Researcher: The target is an HNH endonuclease from Bacteroidales: MAYFIKNLQEGSRPAPIGYSSWIDYWERKTGRNAPKCHKTGCYEFATDGAHVQLEYGWDEWYIVPLCHKCNMQRGQSFVVEGPLVPVNPNNSIRW

The starting nanobody, numbered sequentially, is: QVQLQESGGGLVQAGGSLRLSCKASGIIFRNHQFTWYRQAPGKERELVALISVGSRTFTVDSVKGRFTISRDNVQNTVYLEMNNLKPEDTAVYYCNAVSARTLGDYWGQGTQVTVSS

Modelled complex:
């Protein structure tokens, strides 16, 4: 599924207890591997568990695997392939 | 009950034009992003165009400059204007809505587009 997202620069949150990284979090929550960047048309390796919001969505945060180059496109909007894994800001350790 | 109803498909000669419509009911239209996907026989479904809640658009390279997605928040309708159609555009075209609030999604039944040479 494709999503129009905003790549926002936000203060980092550590990955939840029991996860080595946000990519590890995404992979375990989805049951998928994230070998490539999820930006539509990008074929680089995924290296970052990027924190994104839907464009003009509510203030919910999601994780999506991106390459470093795409994740550095801060403040920009672009299309990614899902899944998007929610970050729960009220209970970022609660799962 | 949520319904997405596609229309405007049909048979057209190469080089011709069609406008697809997707009329939505049972959702808060302005809170959804909309996507056109297509699926040709024996192929996987593929992204064609996407329009965000804020009416920003994306089209894939294979149809860029030929297809235009738009939305009308008053008529609760999404459009795909398809120009300079080619036989490789032959597919069933599907409308998809995604809630920007919940990521819940809905699909239409699809409309057939057939481009003859």
């Amino acid at each position: 599924m494709a999503y129009f997202i905003k790549n926002l620069q936000e203060g980092s949150r550590p990955a939840p207890i029991g996860y080595s990284s946000w990519i590890d979090y995404w992979e375990r929550k989805t049951g998928r591997n994230a070998p490539k960047c999820h930006k539509t048309g990008c074929y680089e390796f995924a290296t970052d568990g990027a924190h994104v919001q839907l464009e003009y969505g509510w203030d919910e945060w999601y994780i999506v695997p991106l390459c470093h180059k795409c994740n550095m496109q801060r403040g920009q909007s672009f299309v990614v392939e899902g899944p998007l894994v929610p970050v729960n800001p009220n209970n970022s350790i609660r799962w | 009950q949520v319904q997405l109803q596609e229309s405007g498909g049909g048979l057209v000669q190469a080089g011709g034009s069609l406008r697809l419509s997707c009329k939505a009911s049972g959702i808060i239209f302005r809170n959804h992003q909309f996507t056109w996907y297509r699926q040709a026989p024996g192929k996987e479904r593929e992204l064609v165009a996407l329009i965000s809640v804020g009416s920003r658009t994306f089209t894939v390279d294979s149809v860029k400059g030929r297809f235009t997605i738009s939305r009308d928040n008053v008529q609760n309708t999404v459009y795909l204007e398809m120009n300079n159609l080619k036989p490789e555009d032959t597919a069933v075209y599907y409308c998809n809505a995604v809630s920007a609030r919940t990521l819940g999604d809905y699909w239409g039944q699809g409309t057939q587009v057939t481009v003859s040479s």

Modeller: All structures and binding outcomes here are computed, not measured.

Researcher: In CDR2, Ser52 packs against target Phe4 and Glu55 and hydrogen-bonds to Glu55. Does S52N leave binding intact?

Modeller: Yes, predicted binding is essentially untouched. Asn52 keeps the hydrogen bond and contacts target Phe4 and Tyr56, apparently an even trade between small polar residues. The starting design remains the incumbent.

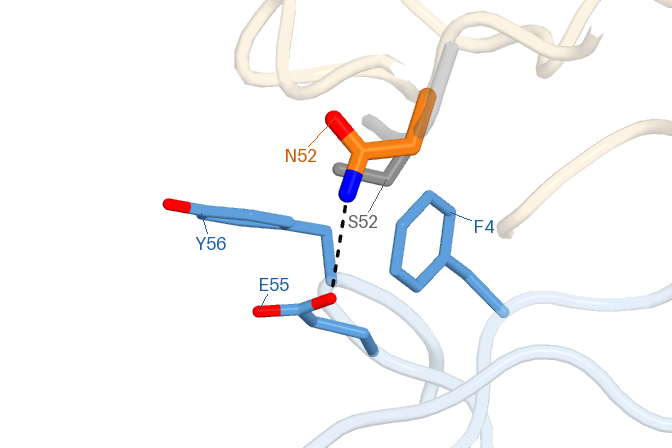
S52N beside target Phe4, Glu55 and Tyr56, with the old side chain gray, the new orange and target residues blue. Dashes in these pictures mark polar contacts in a single prediction; the description keeps to bonds found in a majority of the models.

Researcher: In CDR3, Val98 touches target Tyr3, while Gly104 has no steady contact. Say whether S52N/V98I/G104E raises binding.

Modeller: It doesn't; it lowers predicted binding. Ile98 adds target Met1 and Glu104 finds no partner. Asn52 now lacks its hydrogen bond, which may contribute.

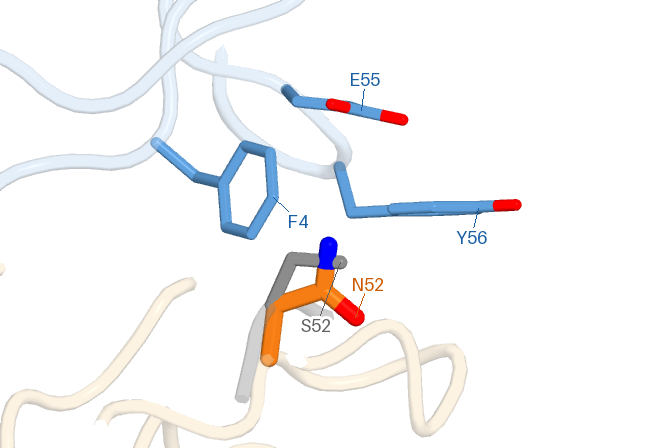
S52N with target Phe4, Glu55 and Tyr56.

Researcher: Binder Phe58 contacts target Phe4, Thr40 and Val79; Arg101 contacts Trp58; Leu103 contacts Tyr3, Leu54, Tyr62 and Leu84. Does F58Y/R101S/L103G raise, lower or preserve binding?

Modeller: It lowers it in the prediction. Tyr58 adds a hydrogen bond to target Thr40, but Ser101 and Gly103 only graze the target. The lost CDR3 packing probably outweighs that bond.

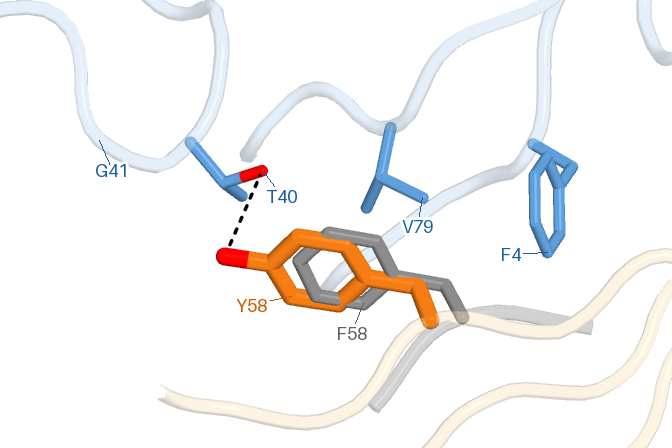
F58Y with target Phe4, Thr40, Gly41 and Val79.

Researcher: Is the binder improved by S52T, replacing the serine that bonds to target Glu55?

Modeller: It appears not; modelled binding worsens. Thr52 touches target Phe4 and Tyr56 but loses the bond. Its branched side chain may position the hydroxyl poorly.

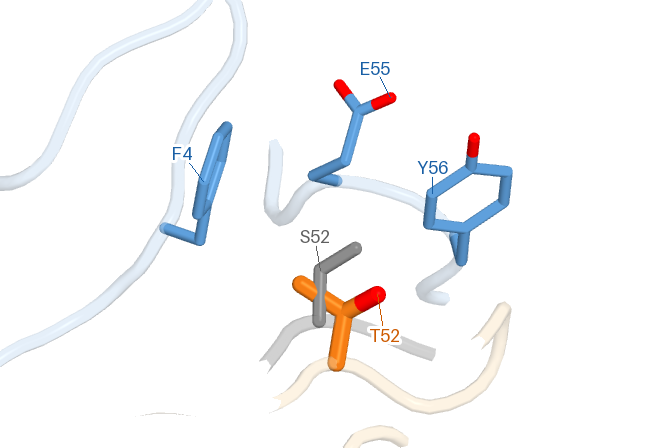
S52T with target Phe4, Glu55 and Tyr56.

Researcher: Like Ser52, Arg56 in CDR2 contacts target Phe4 and Glu55, forming a salt bridge with the latter. Before I order S52R/R56H, does it hurt binding?

Modeller: Yes, predicted binding suffers badly, and no reliable pose emerges. Arginine may be too large at 52, and histidine is a shorter, mostly uncharged partner for glutamate.

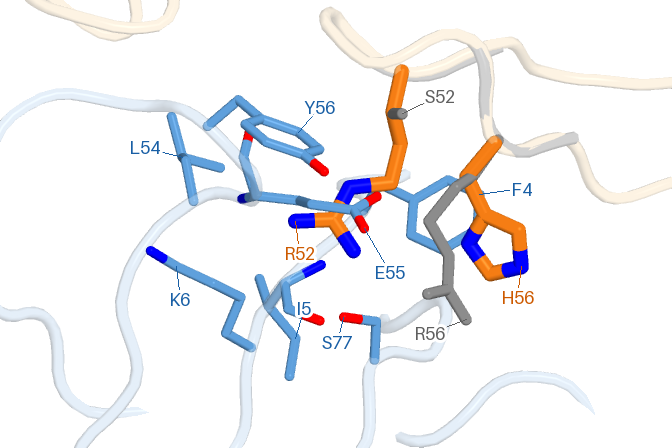
S52R/R56H laid onto the earlier pose, with target Phe4, Ile5, Lys6, Leu54, Glu55, Tyr56 and Ser77.

Researcher: Leu50 in CDR2 rests on target Ala2, Tyr3 and Phe4. Does L50F/S52G/R56L, which also replaces both partners of target Glu55, weaken the interaction?

Modeller: Yes, the predicted interaction weakens sharply, leaving the pose uncertain. Neither glycine nor leucine offers a polar side chain, and Phe50 may crowd the target strand.

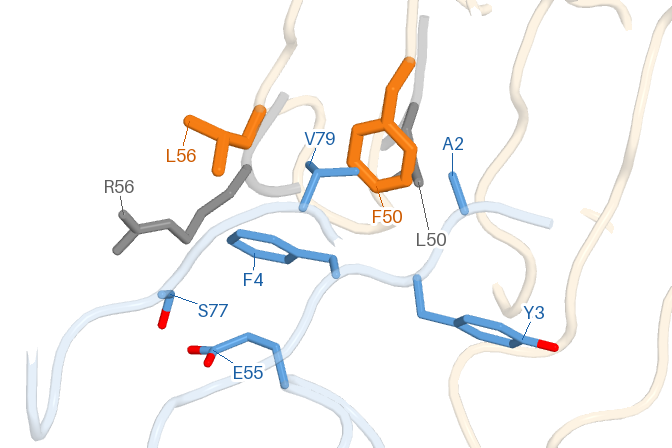
L50F and R56L with target Ala2, Tyr3, Phe4, Glu55, Ser77 and Val79.

Researcher: Binder Val53 packs against target Tyr56, which Gly54 just brushes. Does L50F/V53I/G54L leave binding intact?

Modeller: No, it severely impairs predicted binding, with no dependable pose. All three residues grow, so crowding is plausible, as is lost loop flexibility at 54.

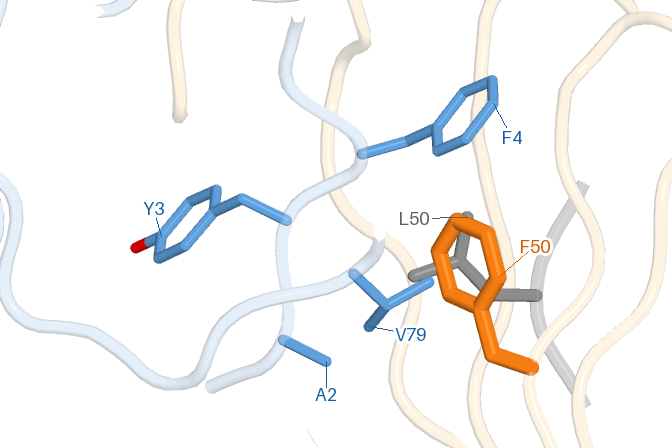
L50F with target Ala2, Tyr3, Phe4 and Val79.

Researcher: Binder Thr35 and Ser99 lightly touch target Ala2 and Leu54 respectively, and Arg101 lies against target Trp58. Say whether T35V/S99I/R101L raises binding.

Modeller: It doesn't; predicted binding falls steeply. All three become hydrophobic, but without a trustworthy pose, contacts can't explain the loss.

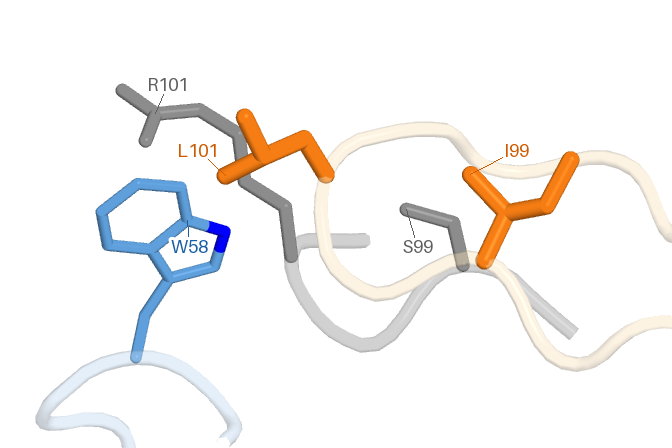
R101L and S99I with target Trp58.

Researcher: Gln33 in CDR1 hydrogen-bonds to the backbone of target Ala2 and Phe4. Does Q33D raise, lower or preserve binding?

Modeller: It lowers computed binding. Asp33 loses both bonds, and binder Ser52 loses its bond to Glu55, although Ala100 gains contact with target Tyr56. Aspartate is probably too short, and lacks glutamine's ability to both donate and accept hydrogen bonds.

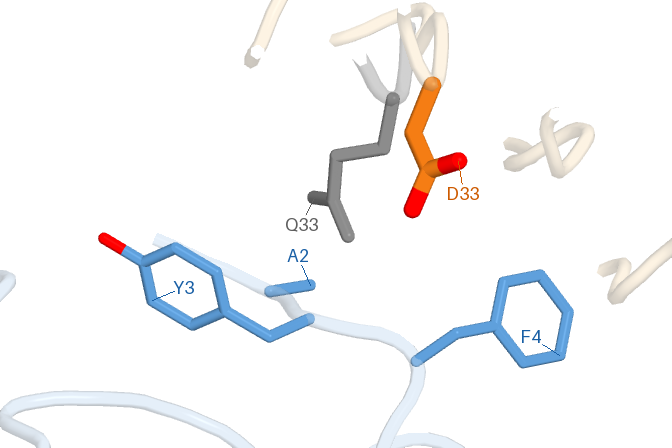
Q33D with target Ala2, Tyr3 and Phe4.

Researcher: Is the binder improved by Q33L/S52G, which replaces that glutamine and the serine facing target Glu55?

Modeller: It appears not; predicted binding is far worse. Leu33 makes no lasting contact and Gly52 hardly reaches target Phe4. Losing both polar anchors is the likely cause.

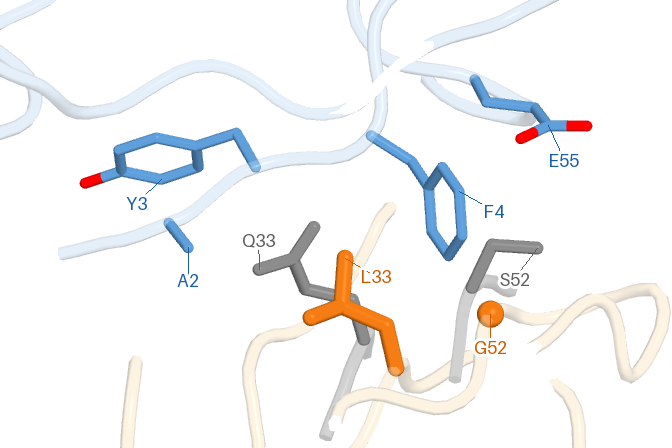
Q33L/S52G with target Ala2, Tyr3, Phe4 and Glu55.

Researcher: Asp105 in CDR3 sits against target Met1. Before I order S52T/D105V, which also changes Glu55's serine partner, does it hurt binding?

Modeller: No, it is predicted to help, and becomes the incumbent. Thr52 touches only target Phe4, Val105 stays on Met1, and binder Leu103 gains target Arg94. Since S52T alone was worse, the gain points to D105V. A nonpolar side chain probably suits methionine better than a charged one.

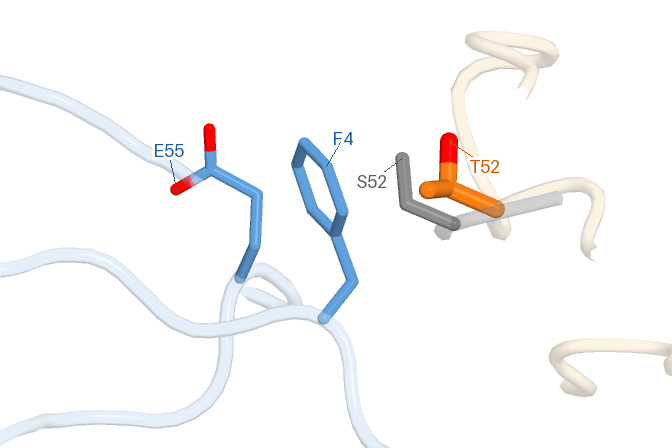
S52T with target Phe4 and Glu55.

Researcher: Binder Leu50 now contacts target Ala2 and Phe4, and Phe58 contacts Thr40 and Val79. Does L50W/F58W weaken the interaction?

Modeller: Yes, drastically in the prediction, which gives no convincing pose. Two tryptophans may not fit. Every design with an aromatic at 50 has fared this way, though always alongside other substitutions.

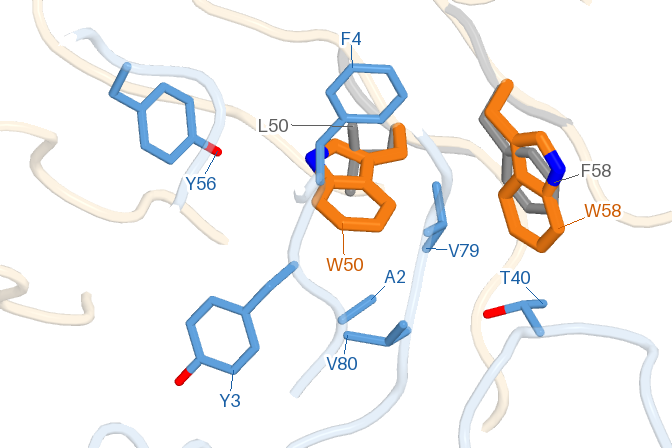
L50W/F58W laid onto the earlier pose, with target Ala2, Tyr3, Phe4, Thr40, Tyr56, Val79 and Val80.

Researcher: Binder Arg56 touches target Phe4 and pairs with Glu55, while Val105 touches Met1. Does R56L/V105D leave binding intact?

Modeller: No, it greatly impairs modelled binding. Leu56 contacts target Tyr56 instead, and the salt bridge disappears. Asp105 still touches Met1, but binder Ser99 and Thr102 lose their backbone hydrogen bonds to target Arg94. Extra packing by Leu50 and Leu103 seems not to compensate, and both substitutions may contribute.

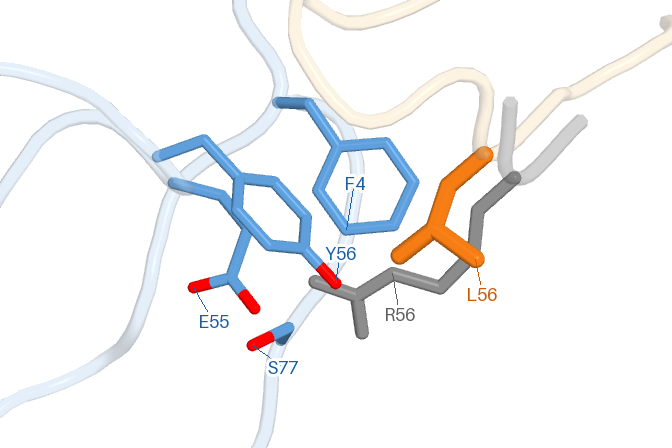
R56L with target Phe4, Glu55, Tyr56 and Ser77.

Researcher: The incumbent's Thr52 touches only target Phe4. Say whether T52N raises binding.

Modeller: It does in the prediction, giving a new incumbent with Asn52 and Val105. Asn52 restores the hydrogen bond to target Glu55 and adds Tyr56, whose backbone now bonds to binder Arg101. Asparagine matched serine earlier, so this likely recovers what threonine cost.

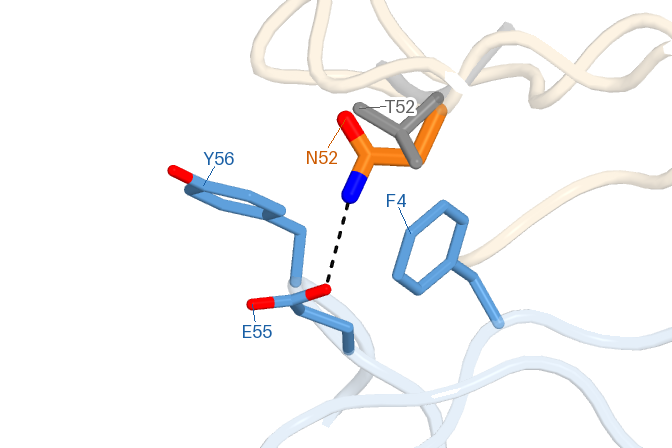
T52N with target Phe4, Glu55 and Tyr56.

Researcher: Binder Val98 still rests on target Tyr3. Does V98I raise, lower or preserve binding?

Modeller: It preserves predicted binding, and the incumbent stays. Ile98 also reaches target Met1, but the extra carbon seems to add little.

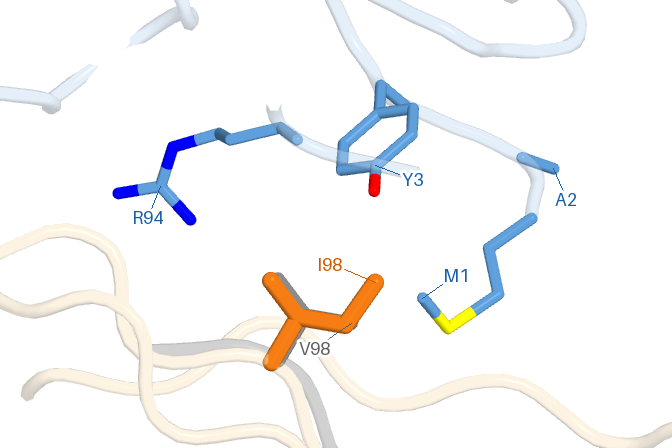
V98I with target Met1, Ala2, Tyr3 and Arg94.

Researcher: Binder Arg101 packs against target Trp58 and bonds to Tyr56's backbone, while Thr102's backbone bonds to target Arg94. Is the binder improved by R101S/T102P?

Modeller: It appears not; predicted binding drops sharply, with no credible pose. Serine lacks arginine's reach, and proline, which has no backbone NH, may distort the loop.

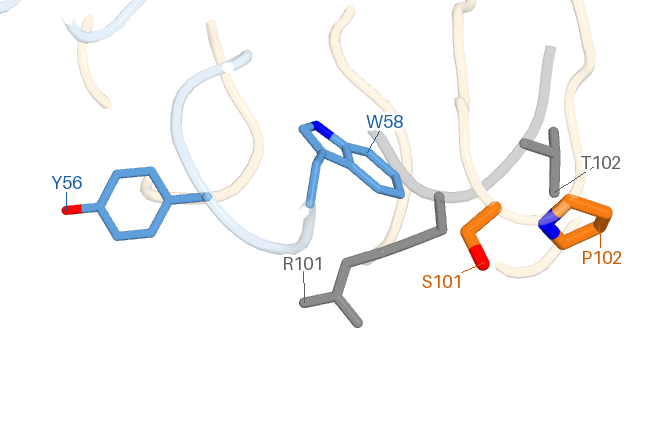
R101S/T102P with target Tyr56 and Trp58.

Researcher: Binder Ala100 skims target Leu54 through Trp58 and Arg94, Thr102 bonds to Arg94, and Val105 touches Met1. Before I order A100V/T102A/V105Y, does it hurt binding?

Modeller: No, it is predicted to help, and becomes the incumbent. Val100 packs against target Tyr56 and Gly57, Tyr105 stays on Met1, and binder Leu50 gains target Val79. Ala102 keeps the Arg94 bond, which uses its backbone. Fuller packing may explain the gain, but no single substitution can be credited.

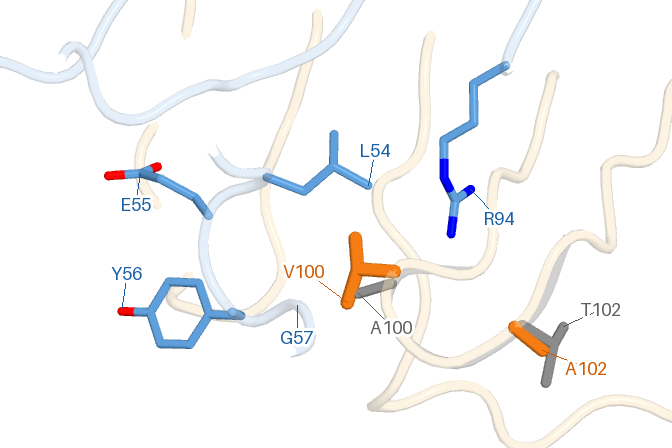
A100V and T102A with target Leu54, Glu55, Tyr56, Gly57 and Arg94.

Researcher: Which design is best overall?

Modeller: That one, carrying S52N/A100V/T102A/D105Y. Its interface is confidently modelled, and its predicted binding is far better than the start's: QVQLQESGGGLVQAGGSLRLSCKASGIIFRNHQFTWYRQAPGKERELVALINVGSRTFTVDSVKGRFTISRDNVQNTVYLEMNNLKPEDTAVYYCNAVSVRALGYYWGQGTQVTVSS

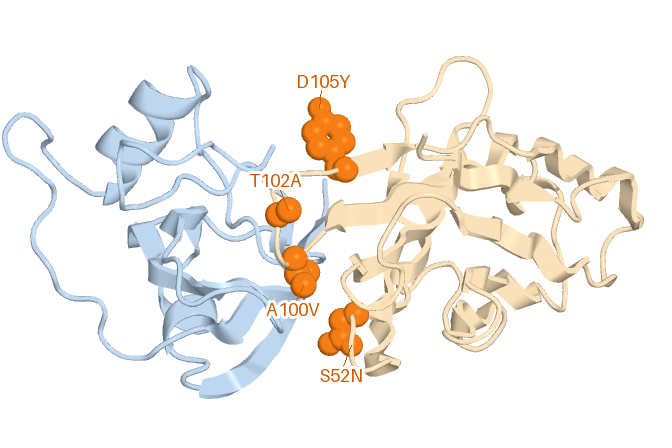
The final complex, target pale blue and binder pale orange, with side chains that differ from the start as orange spheres.

Researcher: What does this target want from a binder?

Modeller: The predictions favor gripping the target's N-terminal segment, with binder Gln33 and Tyr37 bonding to its backbone and Leu47, Leu50 and Phe58 packing around target Ala2 to Phe4. Near target Glu55, they favor asparagine or serine at binder position 52. Arg56 is worth keeping, although its salt bridge is absent from the final model.

In CDR3, they favor valine or isoleucine at 98, Val100 and Arg101 along target Tyr56 to Trp58, and Leu103 with backbone bonds from 99 and 102 at target Arg94. Against target Met1, they favor valine or tyrosine at 105 over aspartate.

They disfavor aspartate at 33 and threonine at 52. On evidence from combined substitutions only, they also disfavor aromatics at 50, arginine or glycine at 52, proline at 102, and shortening Arg101 or Leu103.